# A nanobody against a SUMO-like protein, mutation by mutation

## The starting design

We begin with a 125-residue nanobody whose CDR3 loop lies along an exposed strand of its target, the small ubiquitin-related modifier 2-like protein of Salvia hispanica.

Target sequence: MADAKIEISFKNQAGEQMYVRVKVSTEIKRLLKSYCIQKHLEYGTVDFYLEGIRVPRIGTIGQAGLKDDDIIDVVAPVFGGGPSNPSC

Starting nanobody: DVQLVESGGGSVQAGGSLRLSCAASGKTSSISTMGWFRQAPGKEREGVAAGNRRSGSTYYADSVKGRFTVSLDNAENTVYLQMNSLKPEDTALYYCAAAAALYETDEVILFDRYWGQGTQVTVSS

Predicted starting complex, target first:
């Protein structure tokens, strides 16, 4: 049982957060696809950023340097209006 | 979706006892875990104790084992924290927390987390 786990979160454009507990050995792509499935988003249309830098899609959580309490910003295509949406 | 209302905080002398309670309302059927975190001034928030509603399994931080007991009343959607043999180091803002697992594999757990407003516990020497 050597695999450490960390807790991070995804934060979308509306400011909603979804929490994640994930093994550091987990492939980044698997994590990102799991988020997309739960949010009914198409994986290829969504961008993910950590502190303004695009999260890599190859390698593991540990190789990417993700740490406890990191927040991954999620940027998905805008299809409609909200208070902060410019097209409204 | 889920609201958490805490009670039971207050001031007590070292060696004393307090019992915290937290009632959940709203979409409570989605809750898998309820428990307690605490945050003392200048320190990071830490997990204190938690219970799994389905399995009955419990978790305790090493610093509270043998002194604190978490219990769940699933019919009332309520979690309790019985705190005995309190020490000044236990002084903190105590938060009720609930977790609703949305997706769970061996490697990845996605979940929503809900927090109460916090209740202050102060232990004087």
């Amino acid at each position: 049982m050597a695999d450490a786990k960390i807790e991070i979160s995804f934060k979308n454009q509306a400011g909603e957060q979804m929490y994640v507990r994930v093994k550091v050995s987990t492939e980044i792509k698997r994590l990102l696809k799991s988020y997309c499935i739960q949010k009914h988003l198409e994986y290829g249309t969504v961008d993910f950023y950590l502190e303004g830098i695009r999260v890599p899609r190859i390698g593991t959580i540990g190789q990417a340097g993700l740490k406890d309490d990191d927040i991954i910003d999620v940027v998905a295509p805008v299809f409609g209006g909200g208070p902060s949406n410019p097209s409204c | 979706d889920v609201q958490l209302v805490e009670s039971g905080g207050g001031s007590v002398q070292a060696g004393g006892s307090l019992r915290l309670s937290c009632a959940a309302s709203g979409k409570t059927s989605s809750i898998s875990t309820m428990g307690w975190f605490r945050q003392a001034p200048g320190k990071e928030r830490e997990g204190v104790a938690a219970g799994n509603r389905r399995s009955g399994s419990t978790y305790y931080a090493d610093s509270v084992k043998g002194r604190f007991t978490v219990s769940l009343d699933n019919a009332e959607n309520t979690v309790y924290l019985q705190m005995n043999s309190l020490k000044p180091e236990d002084t903190a803002l105590y938060y009720c927390a609930a977790a609703a697992a949305l997706y769970e594999t061996d490697e990845v757990i996605l979940f929503d987390r809900y927090w109460g407003q916090g209740t202050q516990v102060t232990v004087s020497s």

Numbering runs sequentially along each chain, not by an antibody scheme. Every structure here is computed rather than measured, and so is every outcome, which comes from comparing predicted interfaces.

The binder's Glu107, Ile109 and Phe111 form backbone hydrogen bonds with the target's Lys23, Arg21 and Tyr19, respectively. Binder Leu110 sits between that strand and a neighbouring helix, with Leu102 and Tyr103 packing nearby. Salt bridges join binder Asp106, Glu107 and Arg113 to target Lys23, Arg30 and Glu7, in that order.

Each step mutates the current lead, our best design so far, and is judged against it. Mutated residues are always the binder's, and lie in CDR3 unless noted.

## Step 1: Leu102Phe/Leu110Met/Asp112Leu/Arg113Gly

Leu102 rests on target Met18, and Leu110 on target Met18, Val20, Ser34 and Gln38. Asp112 grazes target Gln17, while Arg113 pairs with target Glu7 and leans on Tyr19.

The variant underperforms badly in silico. It has no reliable pose, so we cannot read new contacts or single out a cause. We keep the starting design.

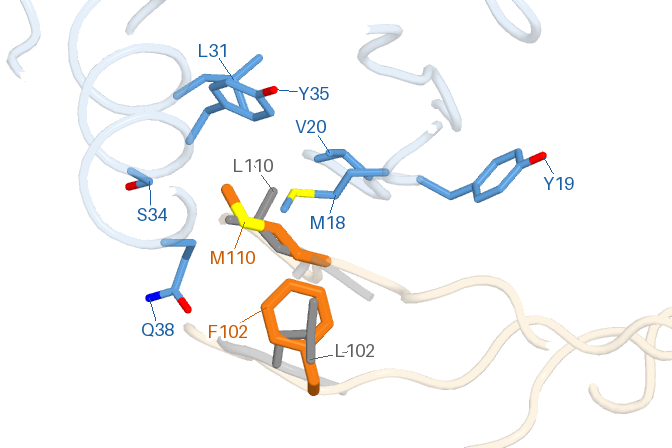
Leu110Met and Leu102Phe near target Met18, Val20, Ser34 and Gln38, with old side chains gray, new ones orange and target residues blue. The close-ups each come from a single predicted structure, whose polar contacts are dashed; only those that persist from model to model count as bonds in the text.

## Step 2: Tyr103Leu

Tyr103 lies against Ser34 and Gln38 on the target helix. With leucine there, the design performs about the same in silico. The new side chain only brushes Gln38, suggesting that the ring's packing contributes little. Tyrosine stays.

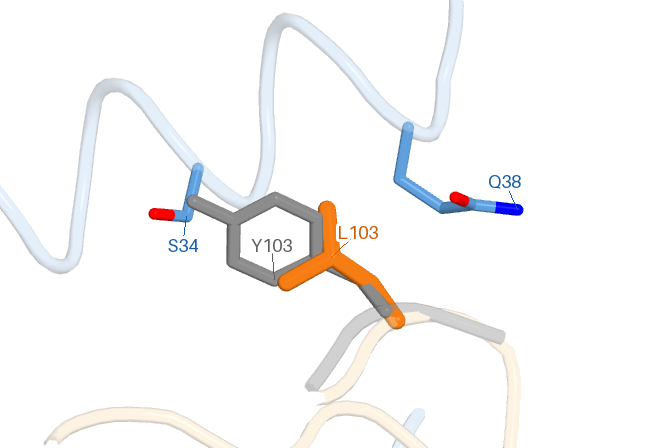
Tyr103Leu beside target Ser34 and Gln38.

## Step 3: Ala100Val/Val108Ile

Ala100 has no lasting contact with the target. Val108 lightly touches target Val20, Arg21, Val22, Thr26, Leu31 and Ser34.

This pair outperforms the starting design in silico and becomes the current lead. Ile108 now packs against target Thr26, Arg30 and Leu31, while Val100 stays clear of the interface. The extra carbon at 108 may fill a loose space, though neither mutation is tested alone.

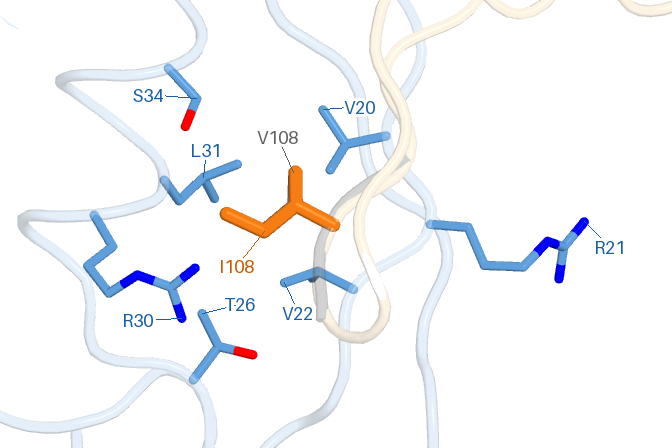
Val108Ile among target Val20, Val22, Thr26, Arg30 and Leu31.

## Step 4: Leu102Val/Ile108Thr/Ile109Leu/Phe111Met

Leu102 touches target Met18, and Ile108 meets target Thr26, Arg30 and Leu31. Ile109 and Phe111 pair with the target strand, where the phenylalanine also covers Glu7, Tyr19 and Val20.

In silico, the result underperforms by a wide margin, and we set it aside. The backbone bonds survive, Val102 keeps target Met18, and Leu109 gains packing on target Arg21. But Thr108 packs only on target Val22, and Met111 only on Tyr19, so thinner hydrophobic coverage is a plausible cause.

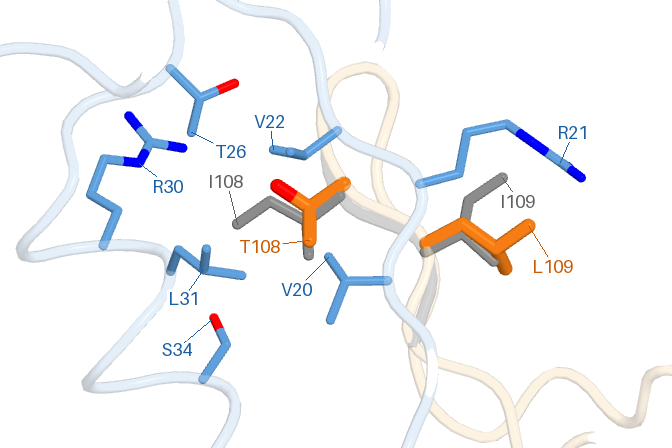
Ile108Thr and Ile109Leu near target Arg21, Val22, Thr26, Arg30 and Leu31.

## Step 5: Glu107Asp

Glu107 holds target Lys23 through backbone bonding and packing, and forms a salt bridge with target Arg30. Shortening it leaves performance level in silico. Aspartate keeps these contacts and adds packing and a hydrogen bond with target Thr26, so either acid seems to suit the site. The lead is unchanged.

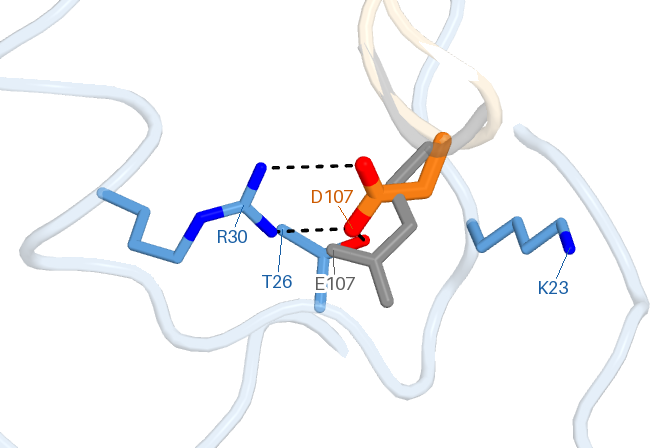
Glu107Asp with target Lys23, Thr26 and Arg30.

## Step 6: Ala101Pro

Ala101 makes no persistent contact with the target. The proline variant outperforms the current lead in silico, and we carry it forward. Pro101 makes none either, so contacts do not explain the gain. Proline restricts the backbone and might help hold the loop in shape.

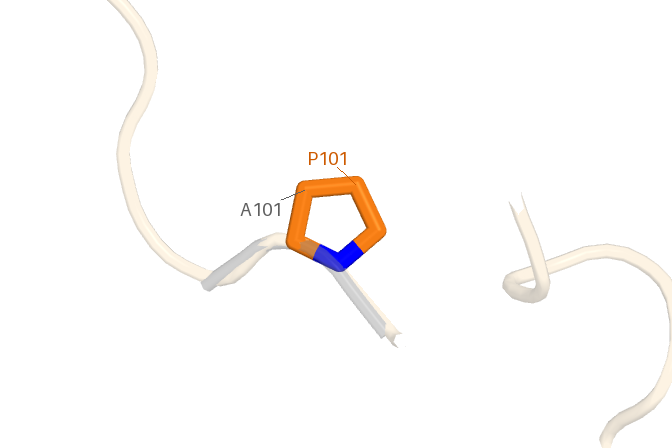
Ala101Pro, with no target residue close enough to be drawn.

## Step 7: Asn52Asp/Ala99Asp/Asp106Pro/Glu107Asp

Neither Asn52, in CDR2, nor Ala99 engages the target. Asp106 by now only skims target Lys5 and Lys23, while Glu107 contacts target Lys23, Thr26 and Arg30.

Together these mutations outperform the lead in silico, and all are adopted. Asp107 again hydrogen-bonds to target Thr26, Pro106 remains peripheral, and Asp52 stays off the interface. Asp99 even approaches the like charge of target Glu7. Since Glu107Asp alone made no difference earlier, the contacts offer no clear explanation. A stiffer loop is one possibility.

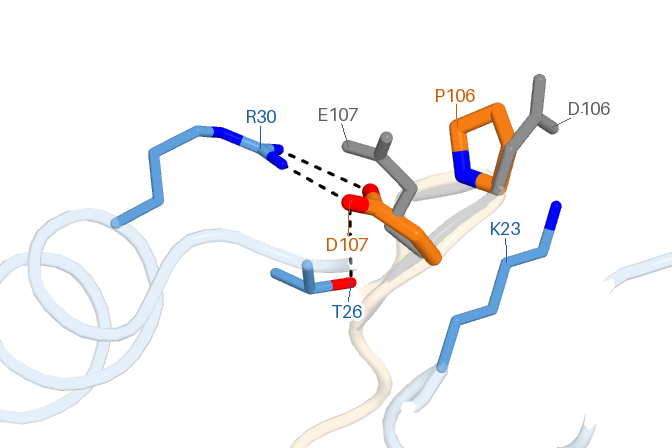
Glu107Asp and Asp106Pro near target Lys23, Thr26 and Arg30.

## Step 8: Tyr103Leu/Pro106Val/Asp107Gly/Phe111Tyr

Tyr103 meets the target helix, and Pro106 skims target Lys5 and Lys23. Asp107 engages target Lys23, Thr26 and Arg30, while Phe111 spans target Glu7, Tyr19, Val20 and Arg21.

This combination underperforms in silico and is dropped. Tyr111 adds hydrogen bonds to target Glu7 and Arg21, Val106 makes a backbone hydrogen bond to target Arg30, and Leu103 keeps target Ser34. Gly107, however, gives up the salt bridge to Arg30. That loss, or a floppier loop, may outweigh the new bonds.

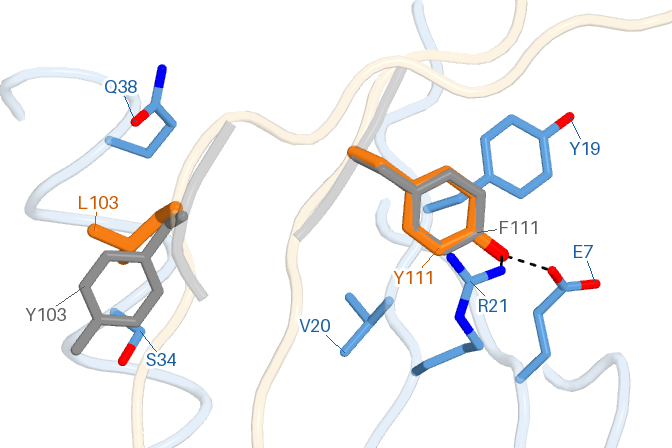
Phe111Tyr and Tyr103Leu with target Glu7, Tyr19, Arg21, Ser34 and Gln38.

## Step 9: Leu102Glu/Tyr103Val/Ile109Glu/Arg113Met

Leu102 and Tyr103 cover target Met18, Ser34 and Gln38, and Ile109 bonds to the backbone of target Arg21. Arg113 pairs with target Glu7 and packs on Tyr19, though it sits near the like-charged Arg21.

Here the design underperforms severely in silico, so the lead stands. Glu109 gains salt bridges to target Lys5 and Arg21, and Glu102 hydrogen-bonds to target Gln38. Meanwhile Met113 loses the Glu7 bridge, and both Val103 and binder Leu110 loosen from the helix. New charges pay a price for shedding water and may not make up for those losses.

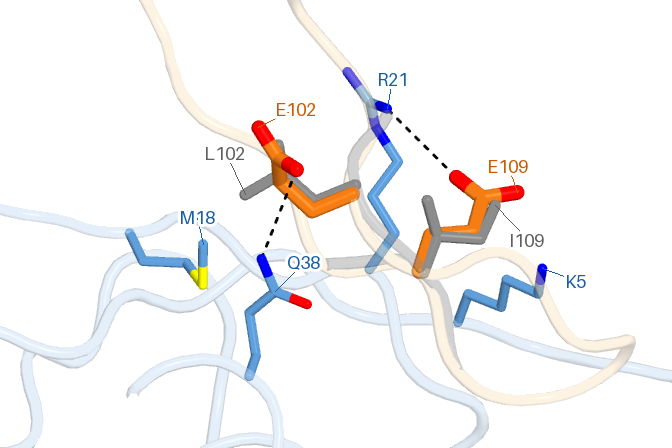
Ile109Glu and Leu102Glu near target Lys5, Met18, Arg21 and Gln38.

## Step 10: Asp99Glu/Pro106Leu/Leu110Gly/Asp112Asn

Asp99 lies near target Glu7, while Pro106 and Asp112 touch the target only faintly. Leu110 sits between the target's strand and helix.

The variant underperforms heavily in silico and is not kept. Glu99 reaches a salt bridge with target Arg21, and Leu106 and Asn112 stay marginal. Gly110 merely grazes target Tyr19 and Val20, and binder Ile108 slips off target Arg30. The emptied groove probably contributes.

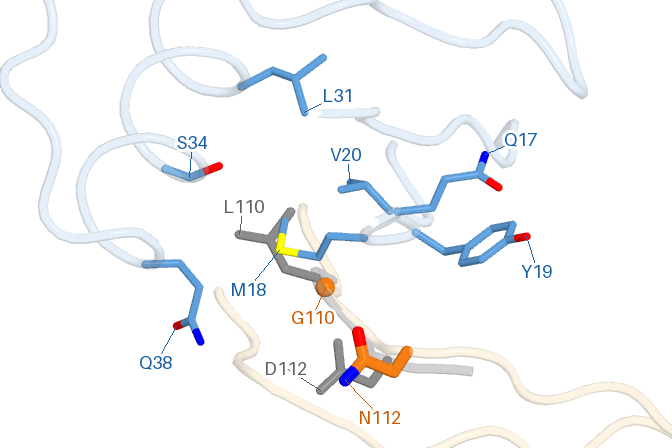
Leu110Gly and Asp112Asn near target Gln17, Met18, Val20, Ser34 and Gln38.

## Step 11: Asp112Asn

Asp112 just reaches target Gln17. Neutralizing it makes no appreciable difference in silico. Asn112 brushes target Gln17 and Met18, so the charge appears dispensable, and this mutation is unlikely to explain the previous step by itself. We retain aspartate.

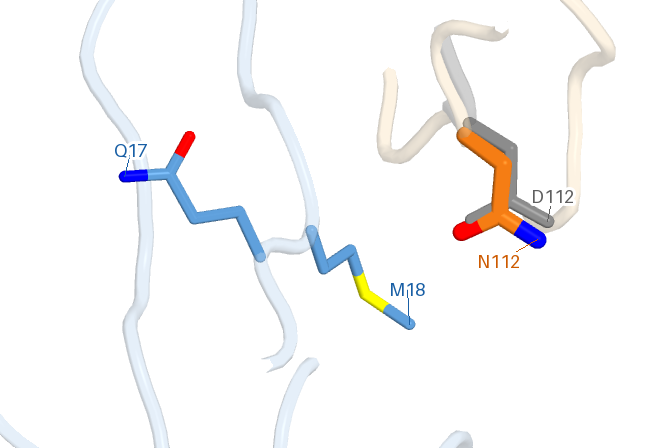
Asp112Asn beside target Gln17 and Met18.

## Step 12: Asp107Gln/Arg113Phe

Asp107 forms a salt bridge with target Arg30, and Arg113 forms one with target Glu7. With both replaced, the design underperforms drastically in silico and is discarded. No dependable pose emerges. Losing charge pairs at both ends of the paired strand is a reasonable explanation, but we cannot divide the blame.

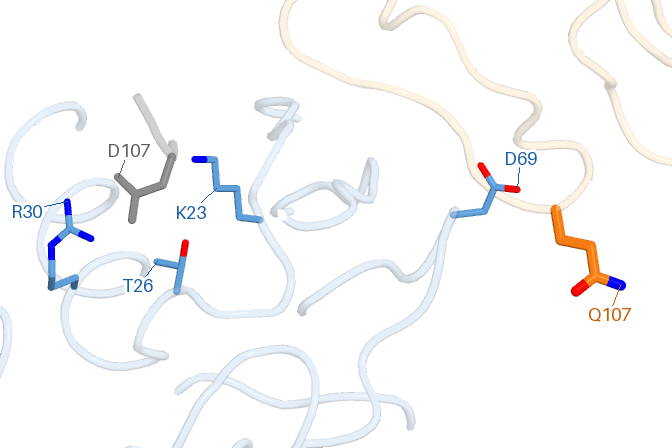
Asp107Gln, laid onto the earlier design's pose, near target Lys23, Thr26, Arg30 and Asp69.

## Step 13: Ile108Met/Phe111Trp

Ile108 nestles against target Thr26, Arg30 and Leu31, and Phe111 lies across target Glu7, Tyr19, Val20 and Arg21.

The pair underperforms in silico, leaving the lead in place. Met108 trades target Thr26 for Val22, and Trp111 no longer packs on target Glu7. Binder Asp112 gains a salt bridge to target Lys39, but binder Asp107 and Leu110 lose some packing. The longer or bulkier side chains may nudge the loop out of its fit.

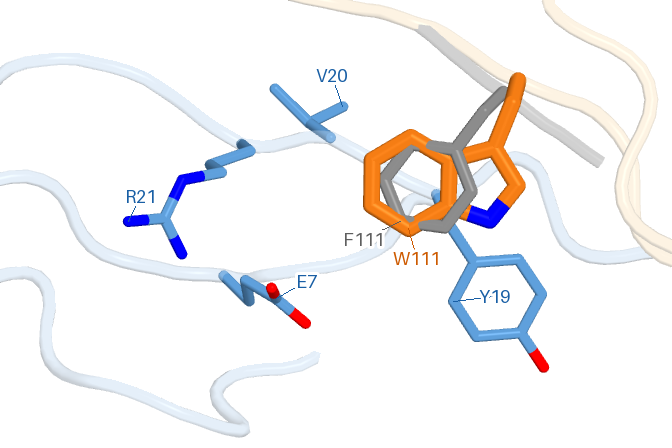
Phe111Trp over target Glu7, Tyr19, Val20 and Arg21.

## Step 14: Leu110Lys/Phe111Ile

Leu110 occupies the groove between the target's strand and helix, and Phe111 covers the strand's face. This variant underperforms sharply in silico, and we move on without it. Lys110 keeps much of the packing and hydrogen-bonds to the backbone of target Ser34, but puts a charge beside target Met18 and Val20. Ile111 packs on target Tyr19 alone. Either change could be costly.

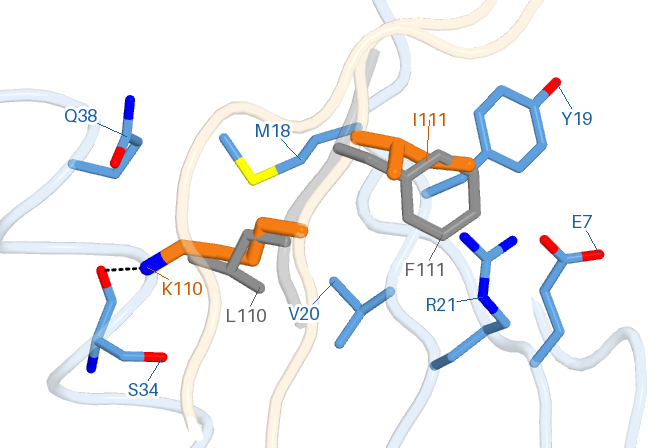
Leu110Lys and Phe111Ile with target Met18, Tyr19, Val20, Ser34 and Gln38.

## Step 15: Leu110Gly

Leu110 packs against target Met18, Val20, Ser34 and Gln38. Glycine alone underperforms in silico, so leucine stays. Gly110 hardly touches the strand, and although binder Leu102 picks up target Gln38 and binder Tyr103 picks up target Met18, they apparently cannot replace the missing side chain. The drop is smaller than in step 10, suggesting that other mutations added to the loss there.

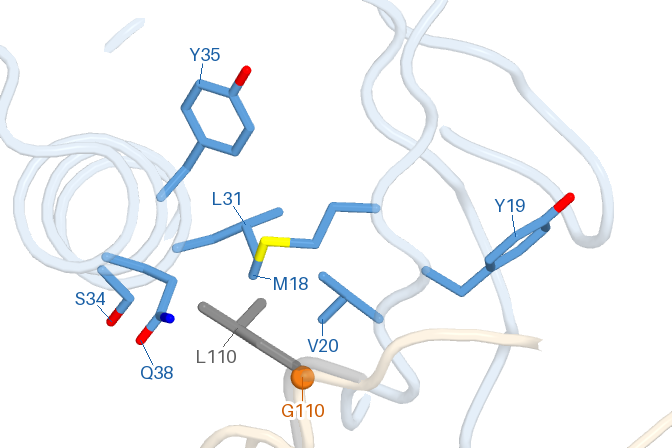
Leu110Gly near target Met18, Val20, Leu31, Ser34, Tyr35 and Gln38.

## Step 16: Thr105Asp

Thr105 makes glancing contact with target Arg30. In silico, aspartate comes out on a par with the lead. It forms a salt bridge to Arg30, and binder Asp107 gains one to target Lys23. However, Asp107 lets go of target Thr26, and binder Tyr103 leaves target Ser34. Gains and losses may cancel, and we keep threonine.

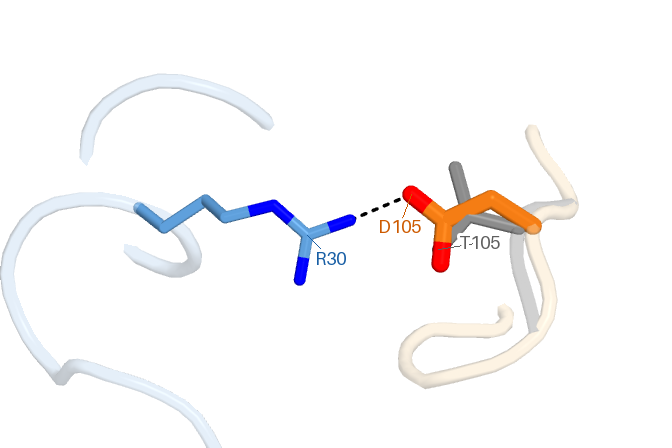
Thr105Asp beside target Arg30.

## Step 17: Tyr103Ser/Thr105Val/Ile109Val/Leu110Phe

Tyr103 rests on the target helix, Thr105 brushes target Arg30, Ile109 pairs with target Arg21, and Leu110 fills the groove.

The design underperforms by a long way in silico and is set aside. Ser103 and Val105 lose touch with the target, while Val109 keeps its backbone bond. Phe110 reaches target Phe10 and Tyr35, but binder Asp107 detaches from target Thr26. The ring may be shifting the loop, though the other mutations could matter too.

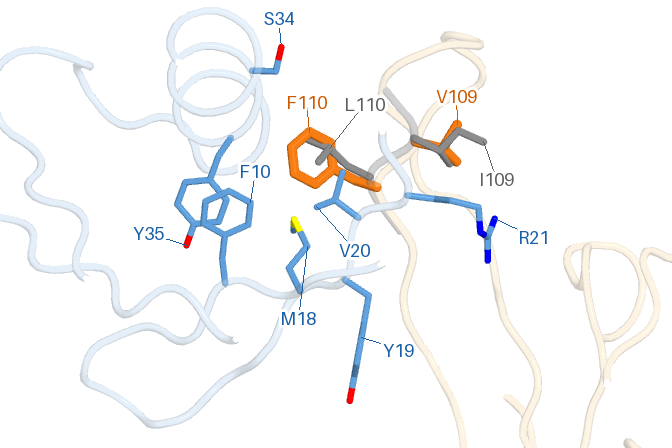
Leu110Phe and Ile109Val near target Phe10, Met18, Val20, Arg21 and Tyr35.

## Step 18: Leu110Asn

Leu110, lodged against target Met18, Val20, Ser34 and Gln38, gives way to a residue of similar size. The variant underperforms dramatically in silico, yields no credible pose, and is not adopted. Burying a polar amide in this largely hydrophobic groove probably costs more than leaving it empty, as glycine did.

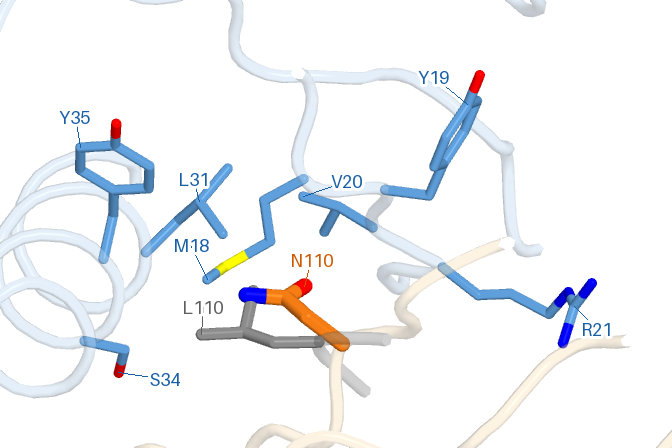
Leu110Asn, laid onto the earlier design's pose, near target Met18, Val20, Leu31, Ser34 and Tyr35.

## The final design

The best design overall is the lead from step 7, carrying Asn52Asp/Ala99Asp/Ala100Val/Ala101Pro/Asp106Pro/Glu107Asp/Val108Ile. It far outperforms the start in silico, and its interface is predicted with confidence.

Final nanobody: DVQLVESGGGSVQAGGSLRLSCAASGKTSSISTMGWFRQAPGKEREGVAAGDRRSGSTYYADSVKGRFTVSLDNAENTVYLQMNSLKPEDTALYYCAADVPLYETPDIILFDRYWGQGTQVTVSS

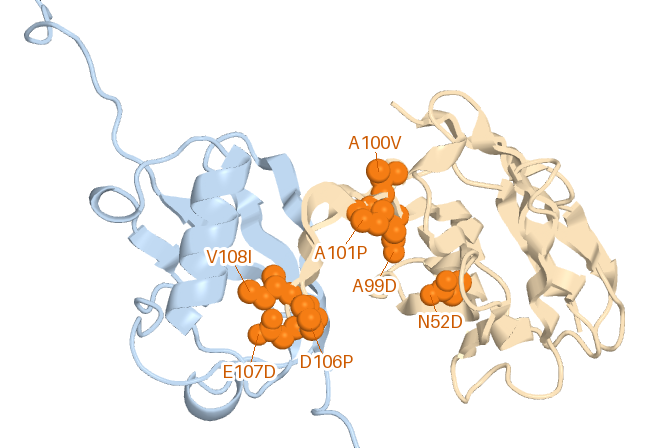
The whole final complex, with the target pale blue, the binder pale orange, and side chains that differ from the start as orange spheres.

## What this target wants

The predictions favor a CDR3 that pairs, through binder positions 107, 109 and 111, with the backbone of target Lys23, Arg21 and Tyr19. That pairing seems insufficient alone, since several poorer variants retain it.

The clearest side-chain preference is leucine at binder 110, between target Met18, Val20 and the helix. With less certainty, because these positions are only changed alongside others, the predictions favor isoleucine at 108 against target Thr26, Arg30 and Leu31, phenylalanine at 111 across the strand, and arginine at 113 facing target Glu7. Either acid serves at 107, opposite target Arg30. Proline at 101 helps without touching the target, while 103, 105 and 112 each tolerate the single substitution tried.

The predictions argue against emptying the groove at 110 or making it polar, and against removing the flanking salt bridges together. They also give no reason to trade close packing for extra hydrogen bonds or charge pairs, which repeatedly appear in designs that fare no better.